Designing a nanobody against a Prevotella diphosphokinase

A glutamine near the end of a helix lies at the center of this site, reached by several binder side chains at once. The target is 2-amino-4-hydroxy-6-hydroxymethyldihydropteridine diphosphokinase from Prevotella, and the binder is a nanobody of 114 residues. All structures and outcomes here are computed predictions, with no measured affinities behind them.

Target sequence: MHDILIAIGTNVIADRIRFVEVYLEQCFENVRFTQIIPTEPIGERFKGKQFFNAVMAGNTNMAMSEVEEQLKRIEQLAGNTLDKRNMGVVEADIDLLMYDDVKLHEKDWQRSYIKELVEELRVKKLKKELKELKKELKELRS

Starting nanobody: QVQLVESGGGLVQAGGSLRLSCAASGSTSNIQVTGWYRQAPGKQRELVAAINRRDVIPYADSVKGRFTLSRDNAKNTVYLQMNSLKPEDTAVYYCNVRIRELYWGQGTQVTVSS

Co-folded model of the target and the binder:
Amino acid sequence: MHDILIAIGTNVIADRIRFVEVYLEQCFENVRFTQIIPTEPIGERFKGKQFFNAVMAGNTNMAMSEVEEQLKRIEQLAGNTLDKRNMGVVEADIDLLMYDDVKLHEKDWQRSYIKELVEELRVKKLKKELKELKKELKELRS
Amino acid sequence: QVQLVESGGGLVQAGGSLRLSCAASGSTSNIQVTGWYRQAPGKQRELVAAINRRDVIPYADSVKGRFTLSRDNAKNTVYLQMNSLKPEDTAVYYCNVRIRELYWGQGTQVTVSS
């Protein structure tokens, strides 16, 4: 069982990410999503187009290359084509950011929205662990 | 442990309609997503539509506007209403659910004649 982080982006509408999330829930285990946040475009062909981003944490038994293959299939299901991208339309970009302790797409890790969204997942995980410890302590006192 | 039973398949002429059902029984309270897939002879199994706990329903482009997925939580059943059927829709239709693991139904045949 491997730990994964996946970045999701679109410049069409924020709800496109909600549809991608359903495909990801079908594909991976223990899936947790961040909020969807508006972000600024990167690159001249995207200038003036509002982006939206989210990050997913989850688990899988798939090898790294199999995960990447599944993400490409999901991008295609979401309507991505090379022609659309060349015209500045991103229906869904879905990138593997981390597989266990291996970081991928290192330029993305420098982006402030990636740092913000990954931190959101870290905080949510710590809050969940604290809640579970409190429940275990309460059961021991019973 | 969940069991899935698909029903509602059959033979229909092009332009016709069918309604498929996926009834779940057993430990159904933790279902995260229910999906409909189809597999035509010689092709890979493909996603048709899925629904998660927030009632978000993505559809494959090939079925948008023709197929409607709905859920009856009281019956633990997900329906796929298929309208304006084409011969290209001919396939075995499978439902699945994600809890932790994936659980698949047995499949139901849909045949659309020209």

Numbering runs sequentially along each chain and follows no antibody scheme. The glutamine is the target's Q26. At the start it accepts or donates hydrogen bonds with the binder's Y37, N96 and R98, while the binder's CDR2 lies over target R18, F19, V22 and Y23. Every substitution is in the binder, and each variant is compared with the baseline, the best design so far.

Problem. D55 in CDR2 has no lasting contact with the target. How would you rate D55G as a change to binding?

Solution. Beneficial, the prediction says, and G55 enters the baseline. Glycine makes no contact either, but the neighboring R54 now packs against target R18. A more flexible loop, or the loss of an adjacent negative charge, may let R54 settle.

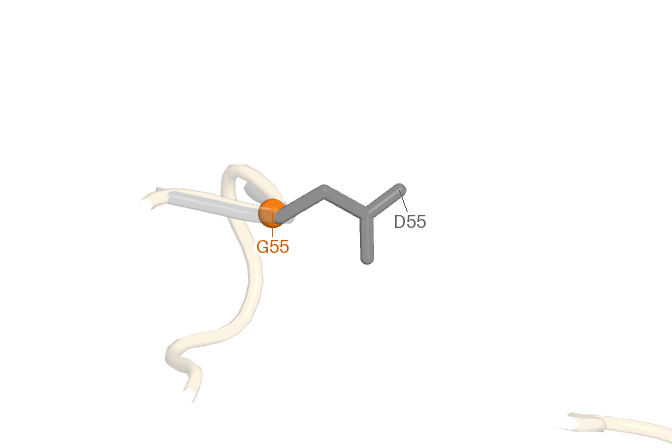
D55G, with no target residue near enough to draw; close-ups show old side chains in gray, new ones in orange and target residues in blue. The close-ups each come from a single predicted structure, whose polar contacts are dashed; the description keeps to bonds found in a majority of the models.

Problem. In CDR3, R98 hydrogen-bonds to the backbone of target E25, Q26 and F28, and R100 grazes target E29 and N30. T34 in CDR1 brushes target Q26. What do T34Y, R98I and R100Y together do to binding?

Solution. Decline, and a steep one by prediction. No reliable pose emerges. Isoleucine cannot supply arginine's side-chain hydrogen bonds, though either tyrosine could share the blame.

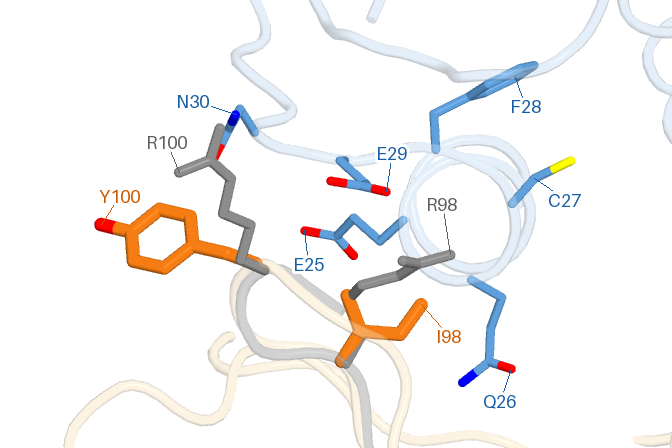
R98I and R100Y overlaid on the baseline pose, beside target E25 through N30.

Problem. V33 in CDR1 packs against target E25 and Q26. In CDR3, I99 has no steady contact and R100 skims target E29 and N30. Do V33T, I99L and R100N make the binder stick better?

Solution. Yes, predicted binding improves, and all three are kept. T33 preserves the packing and adds a hydrogen bond to target Q26, while L99 and N100 engage no more than their predecessors. The new hydroxyl is a plausible cause, but this variant alone cannot show that.

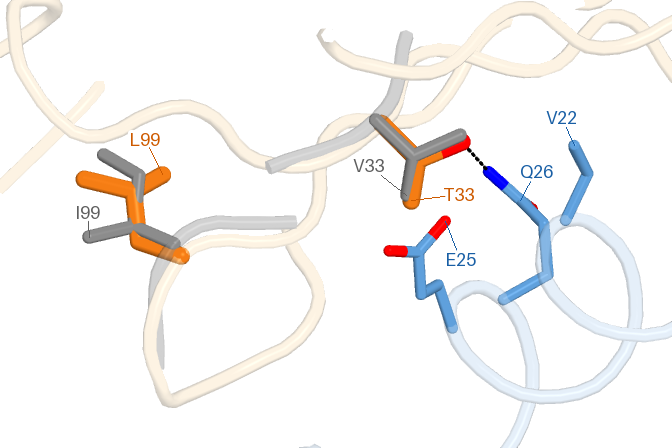
V33T and I99L, with target V22, E25 and Q26.

Problem. T33 now packs against target E25 and Q26 and hydrogen-bonds to the latter. Would T33V alone hurt binding?

Solution. Yes, it is predicted to hurt, so T33 stays. Valine keeps the packing but loses the hydrogen bond. The binder's A50 also leaves target Q26, and R98 releases the backbone of target F28. The two side chains are similar in shape, so threonine's hydroxyl probably makes the difference in this pose.

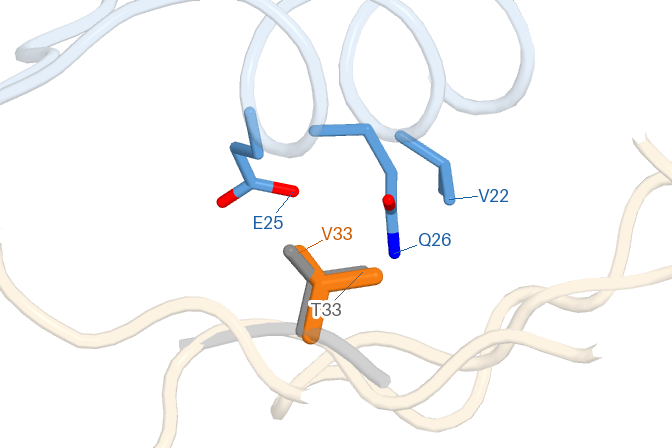
T33V, with target V22, E25 and Q26.

Problem. R54 in CDR2 forms a salt bridge with target E21 and packs against target R18 despite their like charges. How would binding shift with R54H?

Solution. It would likely weaken sharply, and R54 is retained. Histidine makes no lasting contact, and the binder's N52 loses its hydrogen bond to target E25. Shorter and mostly uncharged, histidine seems unable to replace the salt bridge.

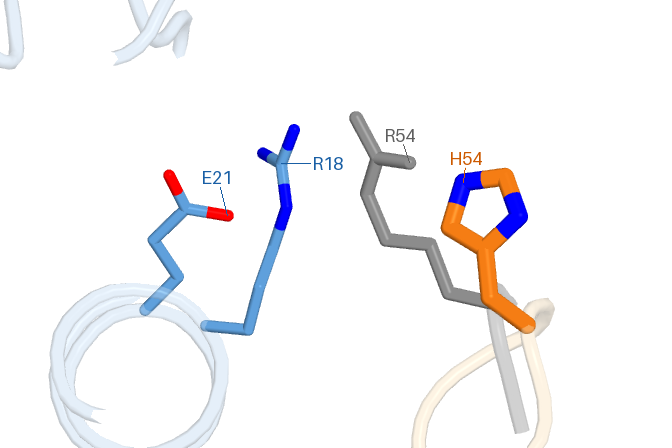
R54H, with target R18 and E21.

Problem. T34 and G35 in CDR1 lie at the fringe of target Q26. R98 bonds to the target backbone and packs against target E29. How would you rate T34E, G35Q and R98N together?

Solution. Very harmful, most likely, and none is kept. The complex has no dependable pose. Asparagine may be too short to stand in for R98, and the larger CDR1 side chains may crowd the site, but these effects cannot be separated.

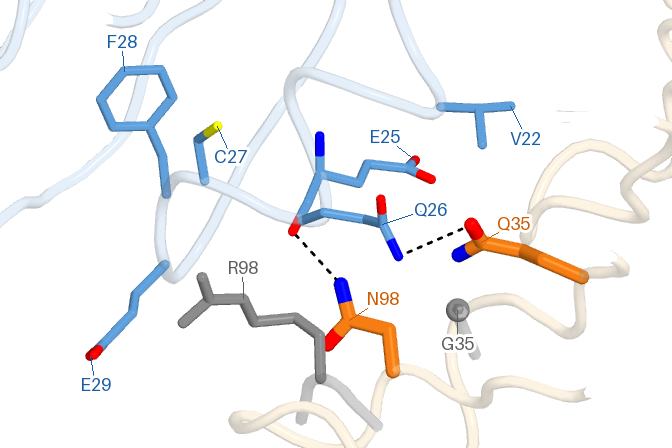
R98N and G35Q, with target V22 and E25 through E29.

Problem. V56 in CDR2 packs against target R18, F19 and V22. R98 holds the target backbone, and N100 grazes target E29 and N30. What verdict describes binding after V56L, R98M and N100Y?

Solution. Decline, predicted to be large, so the baseline stands. The binder adopts a different pose. M98 rests against target Y23, C27, Q70, R73 and I74, the backbone of Y100 bonds to target Q70, and L56 only brushes target V22. The new contacts apparently fail to make up for the old arrangement.

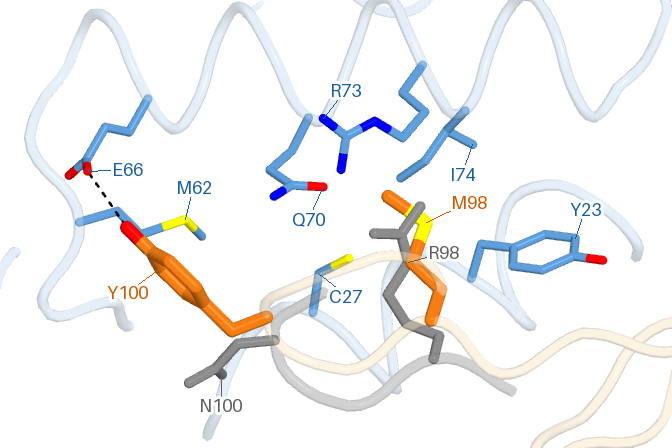
R98M and N100Y, with the old binder overlaid on the new pose, near target Y23, C27, Q70, R73 and I74.

Problem. I57 in CDR2 has only glancing contact with target F19. Does I57V make the binder stick better?

Solution. No, predicted binding stays roughly where it was, and I57 remains. Valine grazes target F19 in the same way, which suggests that the extra carbon does little at the interface.

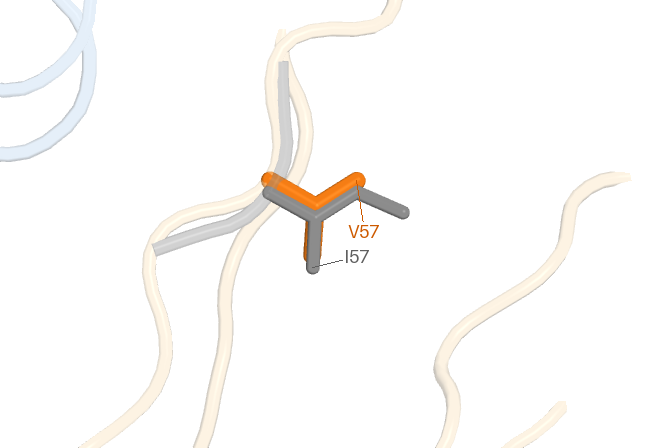
I57V, with no target residue near enough to draw.

Problem. Q32 in CDR1 brushes target V31, G35 brushes target Q26, and R98 bonds to the target backbone. Would Q32L, G35I and R98T hurt binding?

Solution. Yes, they are predicted to hurt badly and are dropped. No trustworthy pose is found. Threonine lacks arginine's reach, and a branched residue at 35 may not fit, though no single substitution can be blamed.

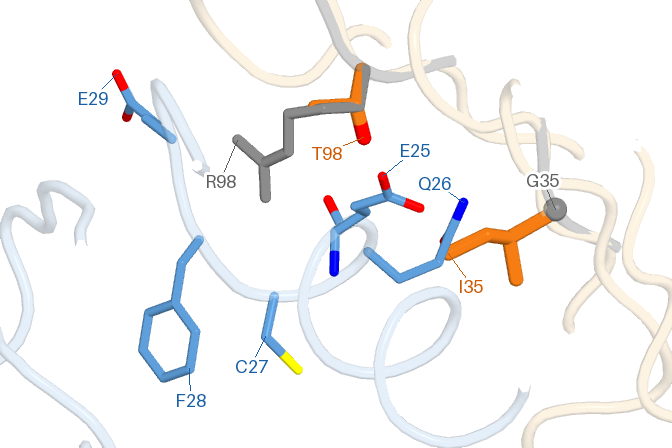
R98T and G35I overlaid on the baseline pose, beside target E25 through E29.

Problem. N100 in CDR3 only skims target E29 and N30. How would binding shift with N100Q?

Solution. It would probably not shift, and N100 stays. The longer amide makes the same faint contact, as one might expect at the rim of an interface.

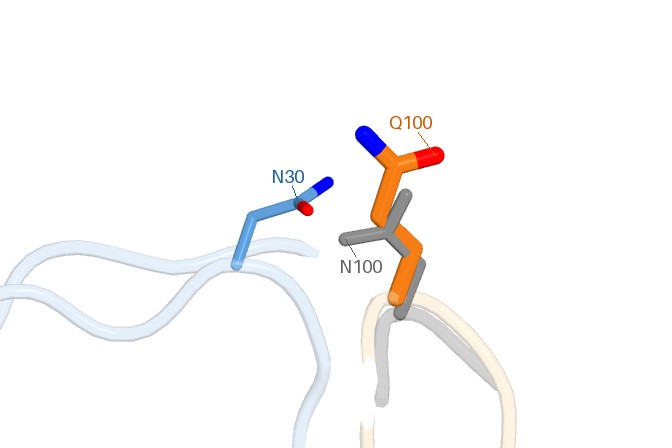
N100Q, with target N30.

Problem. N52 in CDR2 packs against target V22 and hydrogen-bonds to target E25. R98 holds the target backbone, with N100 at the rim. How would you rate N52F, R98M and N100L?

Solution. Strongly harmful by prediction, leaving the baseline unchanged. The binder finds no convincing pose. Hydrophobic side chains replace hydrogen-bond donors at both 52 and 98, which probably suits this polar stretch poorly.

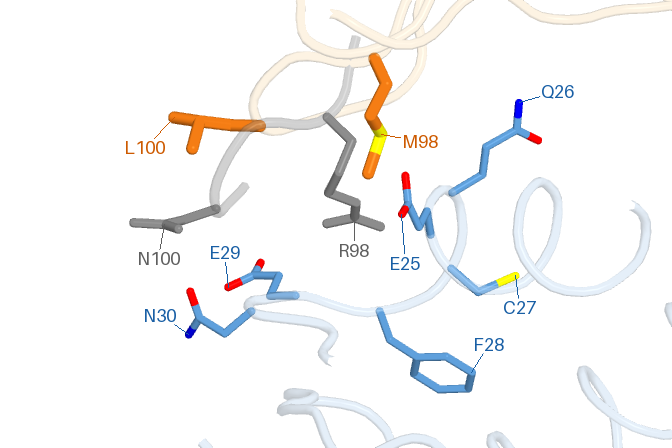
R98M and N100L, with target E25 through N30.

Problem. R98 hydrogen-bonds to the backbone of target E25, Q26 and F28 and packs against target E29. What does R98K alone do to binding?

Solution. Decline, and the predicted loss is large, so arginine stays. Lysine still bonds to the backbone of target Q26 and F28 and forms a salt bridge with target E29, but it misses target E25. The binder's A50 and R54 also lose their packing on target Q26 and R18, respectively. Positive charge is evidently not enough. Arginine's broad, flat guanidinium group probably spans the backbone carbonyls at the helix end better than lysine's amine.

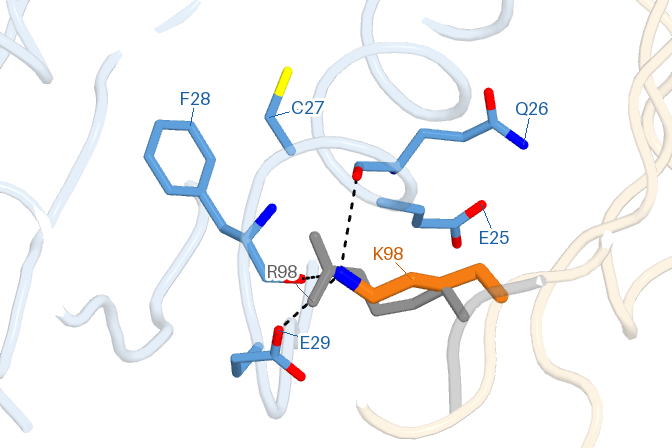
R98K, with target E25 through E29.

Problem. G35 in CDR1 makes marginal contact with target Q26. Does G35A make the binder stick better?

Solution. No, computed binding is about the same, and G35 is retained. The new methyl group packs against target Q26, but the binder's A50 loses that contact and R98 loses its bond to the backbone of target F28. Gains and losses may cancel.

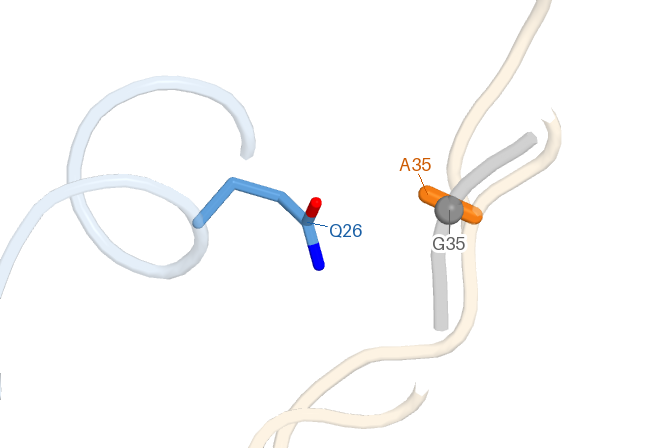
G35A, with target Q26.

Problem. R54 pairs with target E21 and lies against target R18. Would R54S hurt binding?

Solution. Yes, it is predicted to hurt greatly, and it is not kept. Serine has no steady contact, and the binder's N52 and R98 lose bonds to target E25 and F28, respectively. The binder's L47 gains packing on target L77, and its Y59 backbone bonds to target Y23, without rescuing the variant. As with histidine, lost reach and charge seem to outweigh any relief from repulsion by target R18.

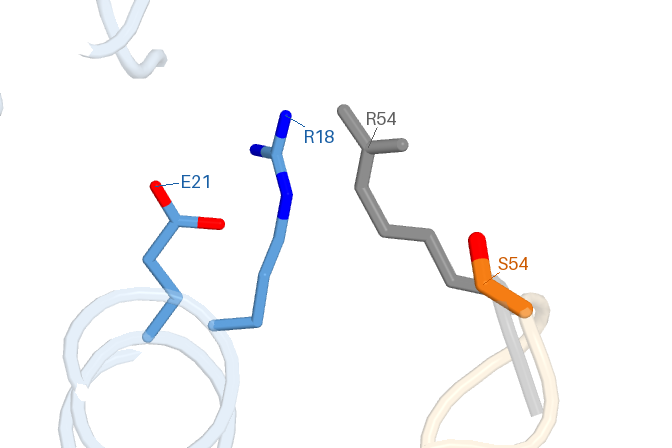
R54S, with target R18 and E21.

Problem. G35 in CDR1 and L102 in CDR3 graze target Q26, and E101 grazes target E29. How would binding shift with G35H, E101Q and L102I?

Solution. It would likely weaken a great deal, so the baseline holds. There is no reliable pose, even with R98 intact. A ring may be too bulky at 35, where alanine is tolerated, but the CDR3 substitutions could also contribute.

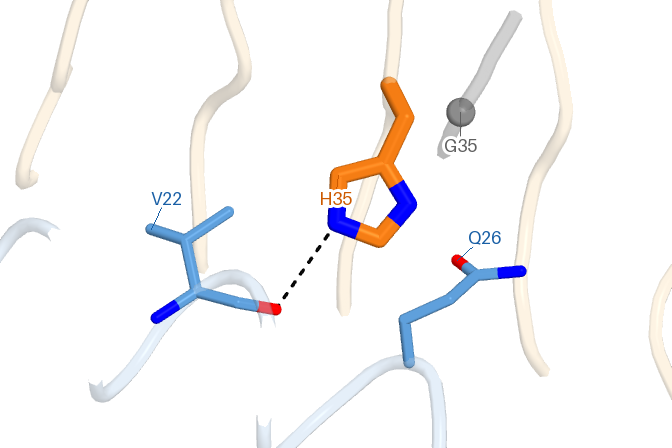
G35H, with target V22 and Q26.

Problem. N96 in CDR3 hydrogen-bonds to target Q26. How would you rate N96G?

Solution. Very harmful, most likely, and N96 stays. The backbones of G96 and T33 bond to target Q26, and that of Y59 to target Y23. However, the binder's A50, N52 and V56 lose contacts with target Q26, E25 and R18, respectively. The asparagine side chain may hold the binder in register in a way backbone bonds cannot.

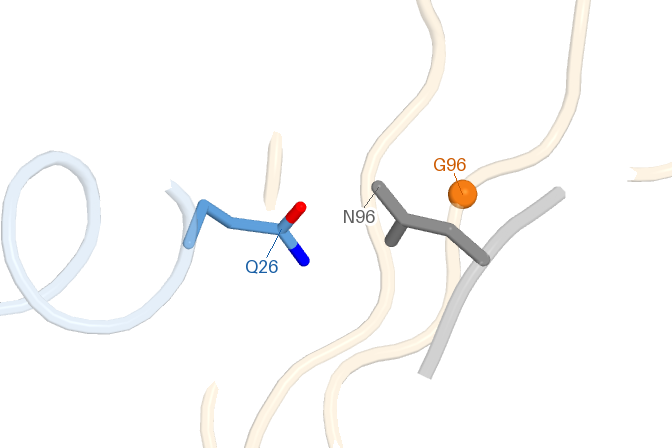
N96G, with target Q26.

Problem. Q32 in CDR1 brushes target V31. In CDR2, I51 brushes target V22, and V56 packs against target R18, F19 and V22. What verdict describes binding after Q32K, I51F and V56T?

Solution. Improvement, by prediction, and all three join the baseline. The pose shifts. K32 packs against target E25, F51 has no steady contact, and T56 only grazes target R18. In the framework, Y37 gains packing on target Y23, Q44 on target R73 and L47 on target F19, while T33 and A50 let go of target Q26. The gain may come from this reseating, and no single substitution can take the credit.

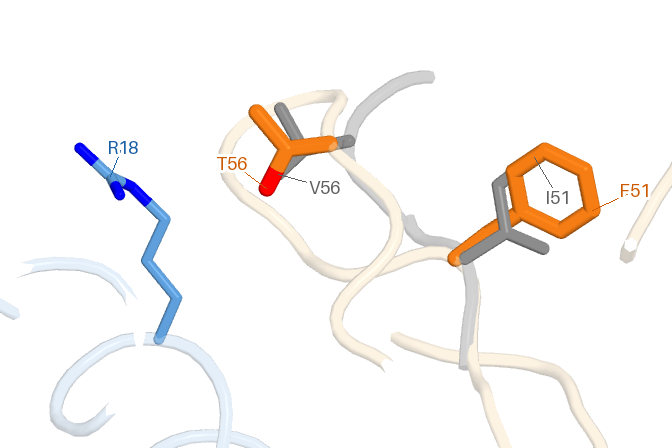
V56T and I51F, with the old binder overlaid on the new pose, near target R18.

Problem. K32 packs against target E25, and P58 in CDR2 against target R18 and F19. R54 now pairs with target E21, packs against target R18 and I36, and bonds to the backbone of target T34. Do K32F, R54I and P58L make the binder stick better?

Solution. No, predicted binding is far worse, and none is kept. F32 and I54 make no lasting contact, and L58 holds only target R18. The binder's T33, Y37 and A50 lose packing on target E25, Y23 and V22, respectively. Losing R54 is a likely contributor, given the single substitutions there.

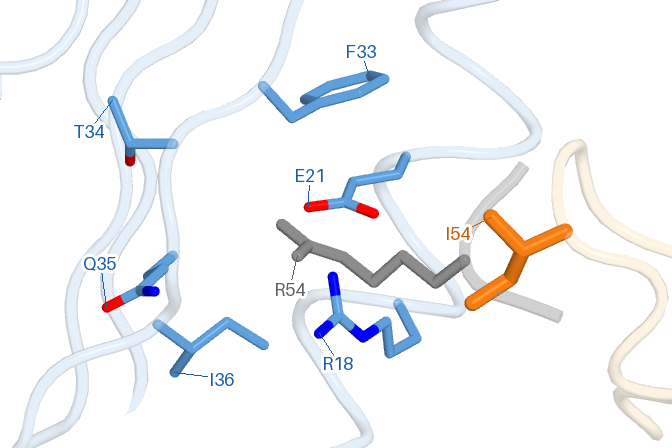
R54I, with target R18, E21 and F33 through I36.

The best design overall carries Q32K, V33T, I51F, D55G, V56T, I99L and R100N. It is predicted to bind far better than the starting nanobody, and its modelled interface is confident.

Final nanobody: QVQLVESGGGLVQAGGSLRLSCAASGSTSNIKTTGWYRQAPGKQRELVAAFNRRGTIPYADSVKGRFTLSRDNAKNTVYLQMNSLKPEDTAVYYCNVRLNELYWGQGTQVTVSS

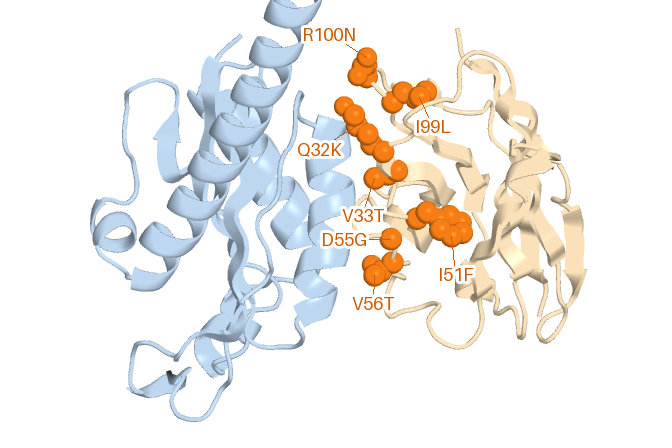
The final complex, with the target in pale blue, the binder in pale orange and side chains that differ from the start as orange spheres.

The predictions favor a binder with an arginine on each side of the site. R54 reaches target E21 and the backbone of target T34, while R98 bonds to the backbone of target E25 and F28 and pairs with target E29. Every variant replacing either fares far worse, even with lysine at 98.

Between them, target Q26 favors hydrogen-bonding partners, supplied by the binder's N96 and Y37. Threonine beats valine at binder position 33 in the earlier pose, although its bond to Q26 is absent from the final one. Nonpolar binder residues L47, A50 and P58 cover the patch formed by target F19, V22 and Y23. At the edges, the binder's R53 and D61 form salt bridges with target E25 and R16, though neither is tested by substitution.

Conservative changes at binder positions 57 and 100 appear to matter little. The predictions argue against replacing either key arginine or removing the side chain of N96 and, less firmly, against anything larger than alanine at binder position 35.